# Designing an antibody Fv against a DksA/TraR zinc finger protein

The target is a bacterial zinc finger DksA/TraR C4-type domain-containing protein, possibly one domain of it: MSSSPSPSSDVPAVGQRLRAELAAATEHYNQLKQDHEELLVDPAVIQEDRDASAQVLAAARIAMETAAAAVARWEDGTYGRCEVCGSEIPAERLEAFPEASRCMACST

The starting Fv, with VH and VL each numbered sequentially, is: VH: EVKLQQSGAELVKPGASVKLSCTASGFTFNDYYLHWVKQRPGQGLEWIGRIFPGPGLTKYDPKFQGKATITVDMYSNIAYLRLTSLTSEDTAVYYCGRQANGLAIDLWGAGTTVTVSS VL: DIELTQSPSSVPVTLGESVSISCRSSTSATVIEGGSFFYWFLQRPGQSPQLLIYYASNRFSGVSDRFSGSGSGTDFTLRISRVEAGDFGVYYCLQKEGAPQTFGSGTKLEIK

The two are predicted to dock like this:
């Protein structure tokens, strides 16, 4: 059986994908955080390398937080609805941007 | 065994605060939503709020903003509900509940009775 | 905020009878890949609630096929065929649409 502790195996594909994306983003962030911390304690590392590492880590944190917000929208029952106008977000848009929370008209 | 164990009954005075606990066992606590639900004697179910323990994200019914605070201790696998400024309206059974991915609450605690004596 | 209106508020039932319970929402339910974010619960006397139906029409694990859910948009129905003694209690609907998540007012199924 799956290593995930779930009381039901009947989970819609969208929910599974969103949780898998969050897990992947979290793992990626944790690896980059570890790499950054190792780089910070290396006396041979120059400031340019530390700054570059910090920028990559910040981007990974945002990606992880964005994935967590998408999972929350799924679990709260608001996934696929524009947070501004309440209209459905087109399936094509959600396919391209699974974390989208606004329809095209409200994106600005 | 997968279960939610809730703390024992509380008898409290008006104006006091109380902190109820809900201990999860048999599953990874931070992978689920954890809800709190109120039921006054002879009344229906009132949703208080929920926490997504991993990111620490909470949402509440506006009626409970300022009244209820939901927290979690990830190390001990315990969720808490703190209720403040208690009145007779807070006399109720309080349930904790786990929400599996995409469902609603599918595992309920037995409830904790809070009695606010006036 | 969502307002859920259940009817009837109570219904006396003879064992073996079939019944239907209604829930009407003030807000049309979002359609998702498995149905709508709409759910039914049973609370037997002295017990915690238990999940019966998720996504409007799917039976939760271990729930008898005598229970069936249907509906979409604003109108949802729970049907119970051949009522048994274990079916008595209060039935609640729930629709998820962010916060707050409001349970319906309840329908009590009681022995006639």
């Amino acid at each position: 059986m799956s290593s995930s502790p779930s009381p039901s195996s009947d989970v819609p594909a969208v929910g599974q994908r969103l949780r898998a994306e969050l897990a992947a983003a979290t793992e990626h962030y944790n690896q980059l955080k570890q790499d950054h911390e190792e780089l910070l304690v290396d006396p041979a590392v120059i400031q340019e390398d530390r700054d570059a590492s910090a920028q990559v880590l910040a981007a990974a944190r945002i990606a992880m937080e964005t994935a967590a917000a998408a999972v929350a929208r799924w679990e709260d029952g608001t996934y696929g609805r524009c947070e501004v106008c309440g209209s459905e977000i087109p399936a094509e848009r959600l396919e391209a941007f699974p974390e989208a929370s606004r329809c095209m008209a409200c994106s600005t | 065994e997968v279960k939610l164990q809730q703390s024992g009954a509380e008898l409290v005075k008006p104006g006091a605060s109380v902190k109820l606990s809900c201990t999860a066992s048999g599953f990874t606590f931070n992978d689920y939503y954890l809800h709190w639900v109120k039921q006054r004697p002879g009344q229906g179910l009132e949703w208080i709020g929920r926490i997504f323990p991993g990111p620490g994200l909470t949402k509440y019914d506006p009626k409970f903003q300022g009244k209820a605070t939901i927290t979690v201790d990830m190390y001990s696998n315990i969720a808490y509900l703190r209720l403040t400024s208690l009145t007779s309206e807070d006399t109720a059974v309080y349930y904790c509940g786990r929400q599996a991915n995409g469902l609603a609450i599918d595992l309920w605690g037995a409830g904790t009775t809070v009695t606010v004596s006036s | 905020d969502i307002e859920l209106t259940q009817s009837p508020s109570s219904v006396p039932v003879t064992l073996g009878e079939s019944v239907s319970i209604s829930c009407r929402s003030s807000t049309s339910a979002t359609v998702i890949e498995g149905g709508s974010f709409f759910y039914w619960f049973l609370q037997r006397p002295g017990q915690s609630p238990q999940l019966l139906i998720y996504y409007a029409s799917n039976r939760f694990s271990g729930v008898s096929d005598r229970f069936s859910g249907s509906g979409s948009g604003t109108d949802f129905t729970l049907r119970i065929s051949r009522v048994e003694a274990g079916d008595f209690g209060v039935y609640y609907c729930l629709q998820k649409e962010g916060a707050p998540q409001t349970f319906g007012s309840g329908t009590k199924l009681e022995i006639k």

All structures and binding effects here come from computation, and none has been measured.

## Trial 1: VH D31V and R98Y

Q: With the starting Fv as the reference, what do VH D31V in CDR-H1 and R98Y in CDR-H3 do?

A: They are predicted to diminish binding. VH Val31 keeps the backbone hydrogen bond to target Arg19 and adds packing on Leu22 and Ala23, while VH position 98 makes no lasting contact either way. However, the pose shifts and VH Tyr33 loses its hydrogen bonds to target Ala72 and Asp76, which may outweigh the added packing.

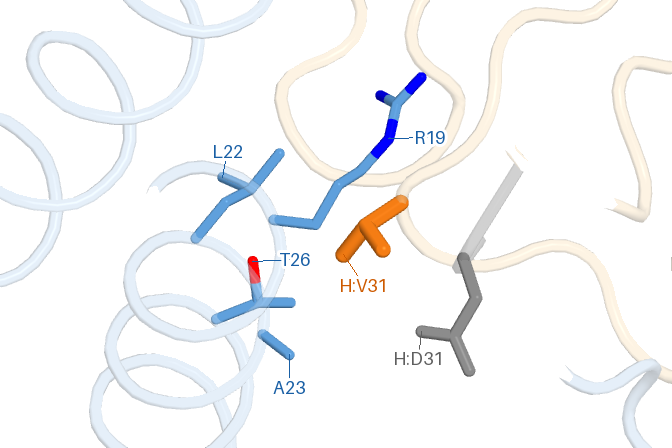
VH D31V near target Arg19, Leu22 and Ala23, with the old binder laid onto the new pose (old side chain gray, new orange, target residues blue). Only one of the repeated predictions is pictured each time, with dashes for its possible hydrogen bonds; some don't hold up in repeat predictions, and the text doesn't count them.

## Trial 2: VH N101D with VL Y55L, E97T and G98R

Q: What happens when VH N101D accompanies VL Y55L, E97T and G98R?

A: The modelled interface deteriorates sharply, leaving no reliable pose. In the reference, VH Asn101 hydrogen-bonds to target Arg19, VL Tyr55 rests on target Pro12, and VL Gly98 bonds backbone to backbone with target Asp76. VL Glu97 only grazes the target. With so much disturbed, no single mutation can be blamed.

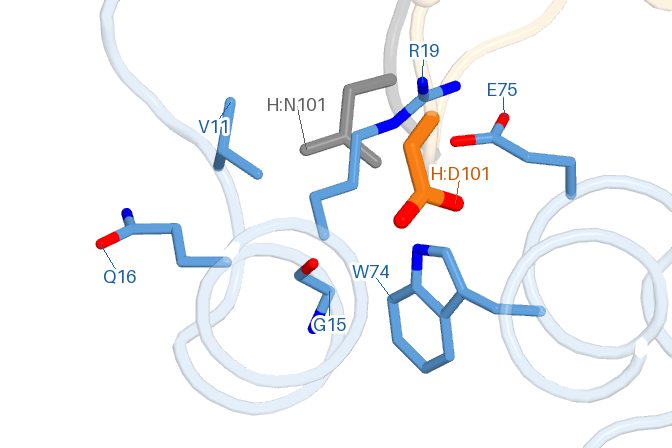
VH N101D near target Val11, Arg19 and Glu75, with the variant laid onto the earlier pose.

## Trial 3: VL S28Q and Y55L

Q: How does VL Y55L in CDR-L2 fare alongside S28Q in CDR-L1?

A: This variant is far less likely to bind, by the model, which cannot place it with confidence. VL Ser28 merely brushes target Arg81, so suspicion falls on losing VL Tyr55. Aromatic rings stack well against prolines such as target Pro12, and leucine lacks that flat face.

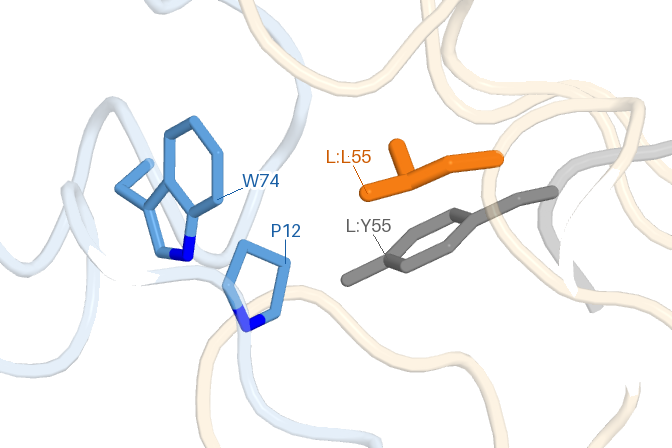
VL Y55L near target Pro12 and Trp74.

## Trial 4: VH G102S and VL G98N

Q: Can two CDR3 glycines take side chains, through VH G102S and VL G98N?

A: Predicted binding falls steeply, and no dependable pose emerges. In the reference, both glycines hydrogen-bond through their backbones, VH Gly102 to target Glu75 and VL Gly98 to target Asp76. Such a close approach may leave little room for a side chain at one or both positions.

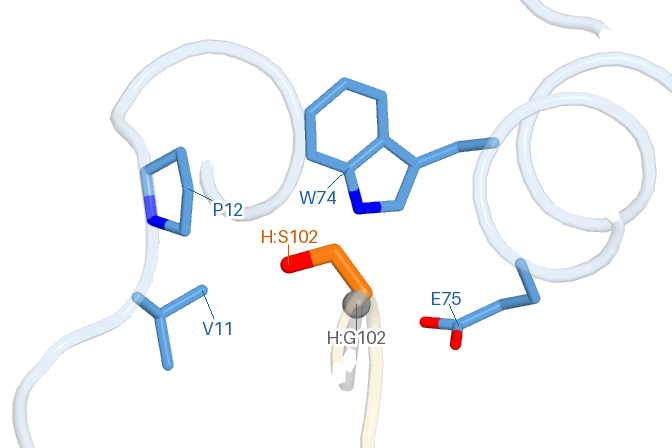
VH G102S near target Trp74 and Glu75, with the variant laid onto the earlier pose.

## Trial 5: VL S28T, T30L, F37V and E97Q

Q: What comes of combining VL S28T, T30L and F37V in CDR-L1 with E97Q in CDR-L3?

A: The modelled interface is about as good as before, and the reference stays. VL Leu30 gives up threonine's hydrogen bond to target Arg81 but packs against Thr78 and Arg81. VL Val37 loses phenylalanine's packing on target Trp74 and Gly77, while VL positions 28 and 97 remain marginal. Gains and losses may cancel.

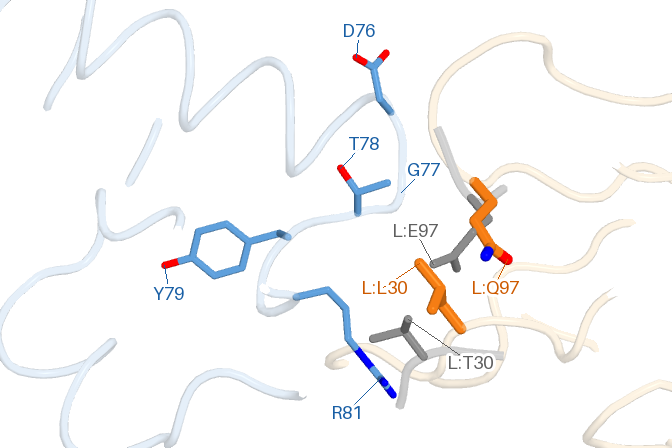
VL T30L and E97Q near target Thr78 and Arg81.

## Trial 6: VH Y33Q, P55V, R98P and L103T

Q: What follows from VH Y33Q, P55V, R98P and L103T, spread across the three VH loops?

A: The variant is much less likely to bind, by the model, and its placement is uncertain. The mutations remove VH Tyr33, which contacts target Ala72, Glu75 and Asp76, and VH Pro55, which lies against target Ala68. VH Arg98 and Leu103 have little or no contact, though a proline at 98 could distort the base of CDR-H3.

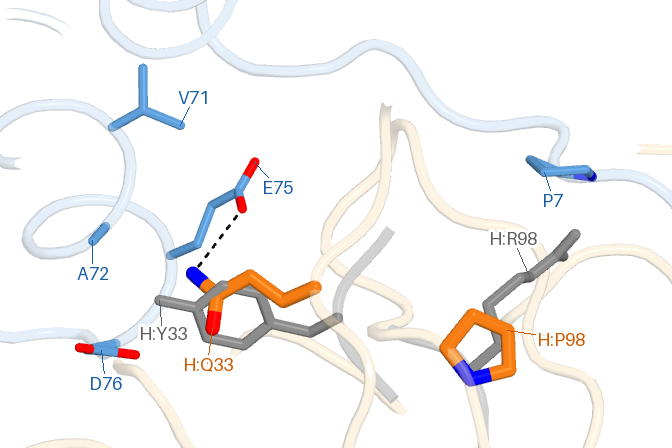
VH Y33Q and R98P near target Ala72, Glu75 and Asp76.

## Trial 7: VH Y33L and VL G35Q

Q: What if VH Y33L in CDR-H1 is paired with VL G35Q in CDR-L1?

A: The pair is predicted to boost binding and becomes the reference. VH Leu33 still packs on target Glu75 but lacks tyrosine's hydrogen bonds, so those appear dispensable here. Where VL Gly35 had no lasting contact, glutamine reaches the backbone of target Asp10 with a hydrogen bond and leans on Pro12. VL Asn58 also gains a bond to target Asp10. A firmer hold on this loop may explain the gain.

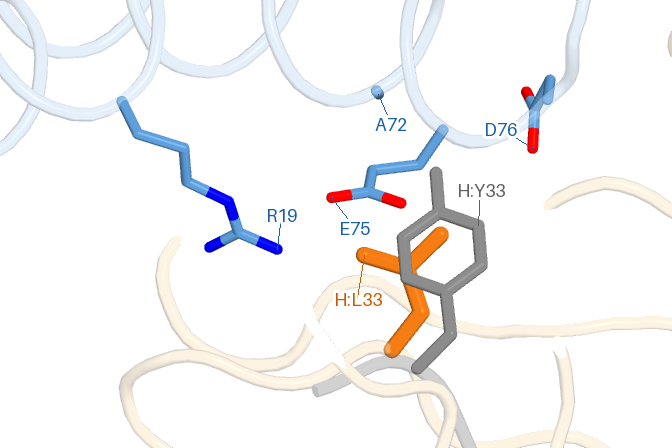
VH Y33L near target Ala72, Glu75 and Asp76.

## Trial 8: VH F52L and N101G

Q: How does the design respond to smaller residues, VH F52L in CDR-H2 and N101G in CDR-H3?

A: The modelled interface deteriorates. VH Phe52 covers a nonpolar patch formed by target Leu22, Ala68, Val71 and Ala72, whereas leucine reaches only Ala68. VH Gly101 also forfeits asparagine's hydrogen bond and packing with target Arg19. Either loss could matter.

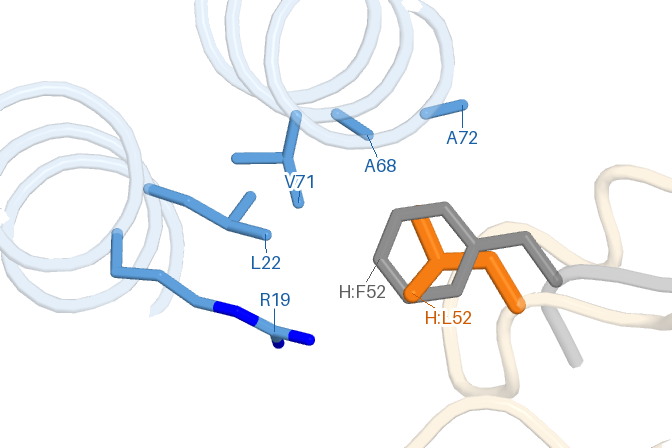
VH F52L near target Leu22, Ala68, Val71 and Ala72.

## Trial 9: VH D31E, G54K and P55V with VL T30S

Q: What is the effect of VH D31E, G54K and P55V together with VL T30S?

A: The result is more likely to bind, by the model, and all four are carried forward. In CDR-H2, VH Lys54 makes contacts that glycine did not, packing on target Leu22 and hydrogen-bonding to Thr26, as suits a long chain with a polar tip. VH Val55 extends proline's contact from target Ala68 to Glu65. VL Ser30 keeps a bond to the target Gly77 backbone and adds one to Arg81. Together these seem to offset VH Glu31 losing the backbone bond to target Arg19.

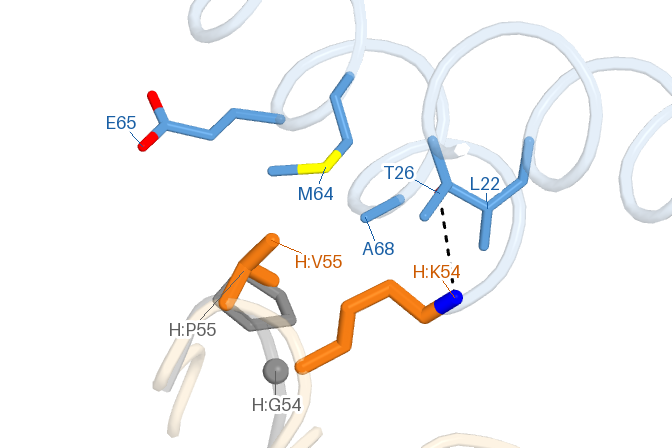
VH P55V and G54K near target Leu22, Thr26, Glu65 and Ala68.

## Trial 10: VH Q99P and A100Y

Q: What do the neighboring CDR-H3 mutations VH Q99P and A100Y bring?

A: The modelled interface improves, making this the reference. The contacts do not explain why. VH Pro99 drops glutamine's hydrogen bonding to target Glu75, VH Tyr100 finds no lasting partner, and VH Asn101 lets go of target Arg19, although VL Ile32 gains packing on target Gly77. Proline might stiffen the loop in a useful shape.

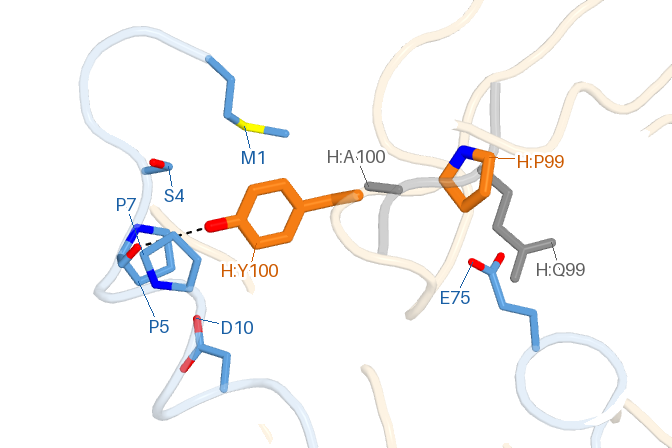
VH Q99P and A100Y near target Pro5, Pro7 and Glu75.

## Trial 11: VH L33M, R50I and L57I with VL F60L

Q: Where do VH L33M, R50I and L57I, plus VL F60L, take the design?

A: They are predicted to diminish binding greatly. VH Met33 adds packing on target Val71 and Ala72, VH Ile57 stays on target Ala69, and VL Leu60 picks up target Pro5. But VH Ile50 cannot replace arginine's salt bridge to target Asp76. That is the likeliest cause, even though VH Lys59 now pairs with the same aspartate.

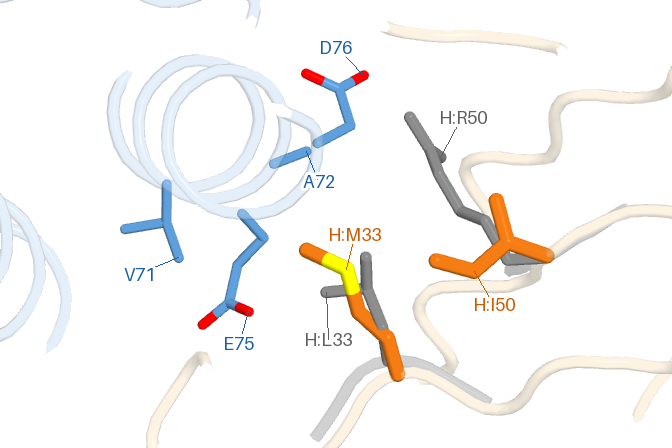
VH L33M and R50I near target Val71, Ala72, Glu75 and Asp76.

## Trial 12: VH L33G and VL G98Q

Q: What happens if VH L33G removes one side chain while VL G98Q adds another?

A: By the model, binding becomes far less likely. VH Gly33 trades packing on target Glu75 for a backbone hydrogen bond. VL Gln98 loses the backbone bond to target Asp76, and nearby VL Ser30 and Ile32 lose contacts with target Gly77. The glutamine may be pushing this target loop away.

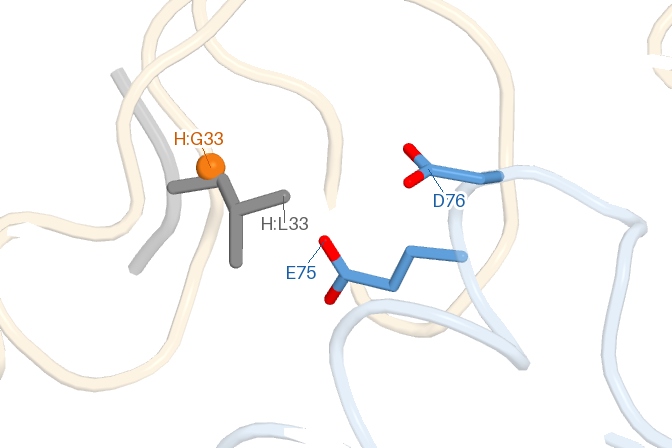
VH L33G near target Glu75 and Asp76.

## Trial 13: VH K54R, N101D and L103I with VL G98E

Q: How do VH K54R, N101D and L103I work with VL G98E?

A: The modelled interface deteriorates badly, despite new salt bridges from VH Asp101 to target Arg19 and from VL Glu98 to target Arg81. VH Asp101 also sits near the like charge of target Glu75, and VL Glu98 loses the backbone bond to target Asp76. VH Arg54 gives up lysine's hold on target Leu22, Thr26 and Met64, while VH position 103 stays peripheral. The new charge pairs apparently cannot cover these costs.

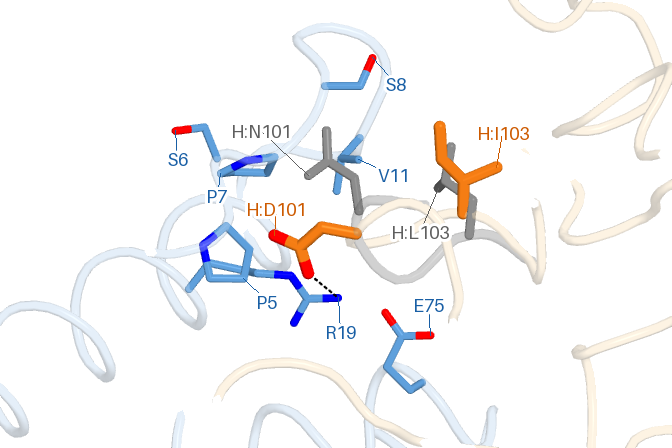
VH N101D and L103I near target Val11, Arg19 and Glu75.

## Trial 14: VH R98Y and VL E33N

Q: What does VH R98Y do in the company of VL E33N in CDR-L1?

A: Predicted binding weakens. VL Glu33 hydrogen-bonds to the backbone of target Ala13 and Val14, but the shorter, neutral asparagine keeps only packing on Val14. VH Lys54 also loses its bond to target Thr26. VH Tyr98 again makes no lasting contact, so any effect it has is probably indirect.

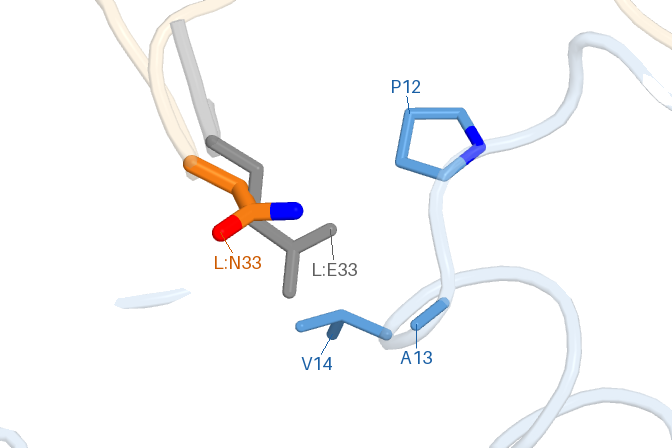
VL E33N near target Pro12, Ala13 and Val14.

## Trial 15: VH L33K and VL G98Y

Q: How do VH L33K and VL G98Y fare together?

A: They are predicted to diminish binding severely, with no trustworthy pose. Lysine might seem suited to target Glu75, but it replaces the nonpolar packing of VH Leu33. Tyrosine puts a bulky ring where VL Gly98 meets the backbone of target Asp76. Either could be responsible.

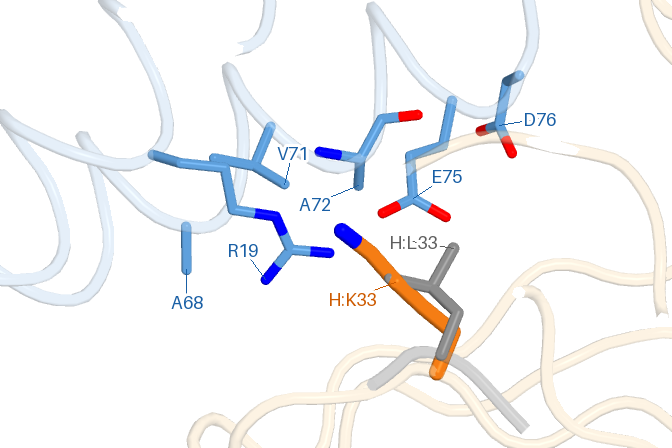
VH L33K near target Glu75 and Asp76, with the variant laid onto the earlier pose.

## The resulting design

The best design is the reference from trial 10, which is far more likely to bind than the start, by the model, and has a confidently predicted interface. It carries VH D31E, Y33L, G54K, P55V, Q99P and A100Y, with VL T30S and G35Q.

Its sequence is: VH: EVKLQQSGAELVKPGASVKLSCTASGFTFNEYLLHWVKQRPGQGLEWIGRIFPKVGLTKYDPKFQGKATITVDMYSNIAYLRLTSLTSEDTAVYYCGRPYNGLAIDLWGAGTTVTVSS VL: DIELTQSPSSVPVTLGESVSISCRSSTSASVIEGQSFFYWFLQRPGQSPQLLIYYASNRFSGVSDRFSGSGSGTDFTLRISRVEAGDFGVYYCLQKEGAPQTFGSGTKLEIK

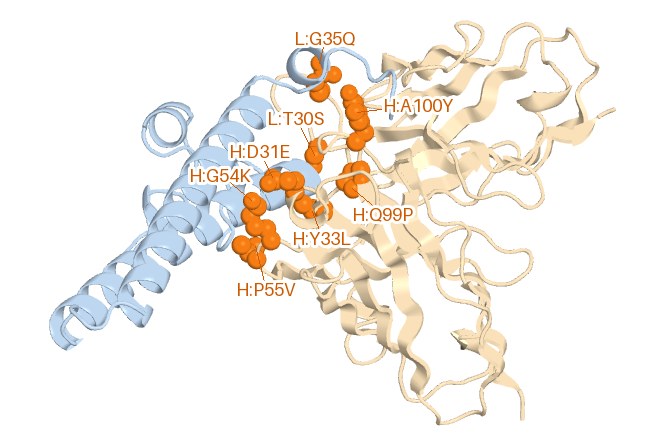
The final complex, with the target pale blue, the binder pale orange and side chains that differ from the start as orange spheres.

## What this target wants from a binder

Around target Glu75 and Asp76, the predictions favor arginine at VH 50 for a salt bridge, leucine at VH 33 for packing, and glycine at VL 98 for a close backbone bond. Every variant replacing that glycine fares much worse, though each carries other mutations too.

On the helical surface around target Leu22, Thr26 and Ala68, they favor an aromatic VH Phe52, flanked by a long Lys54 and a nonpolar Val55. Along target Asp10 to Val14, they favor the ring of VL Tyr55 on Pro12 and the reach of VL Glu33 to the backbone. A small hydroxyl side chain at VL 30 suits target Gly77 and Arg81, although that region appears more tolerant.

The predictions argue against shrinking the side chains that cover these patches, crowding the backbone contacts, or placing aspartate at VH 101 beside target Glu75. They also show that extra contacts alone do not ensure a better design.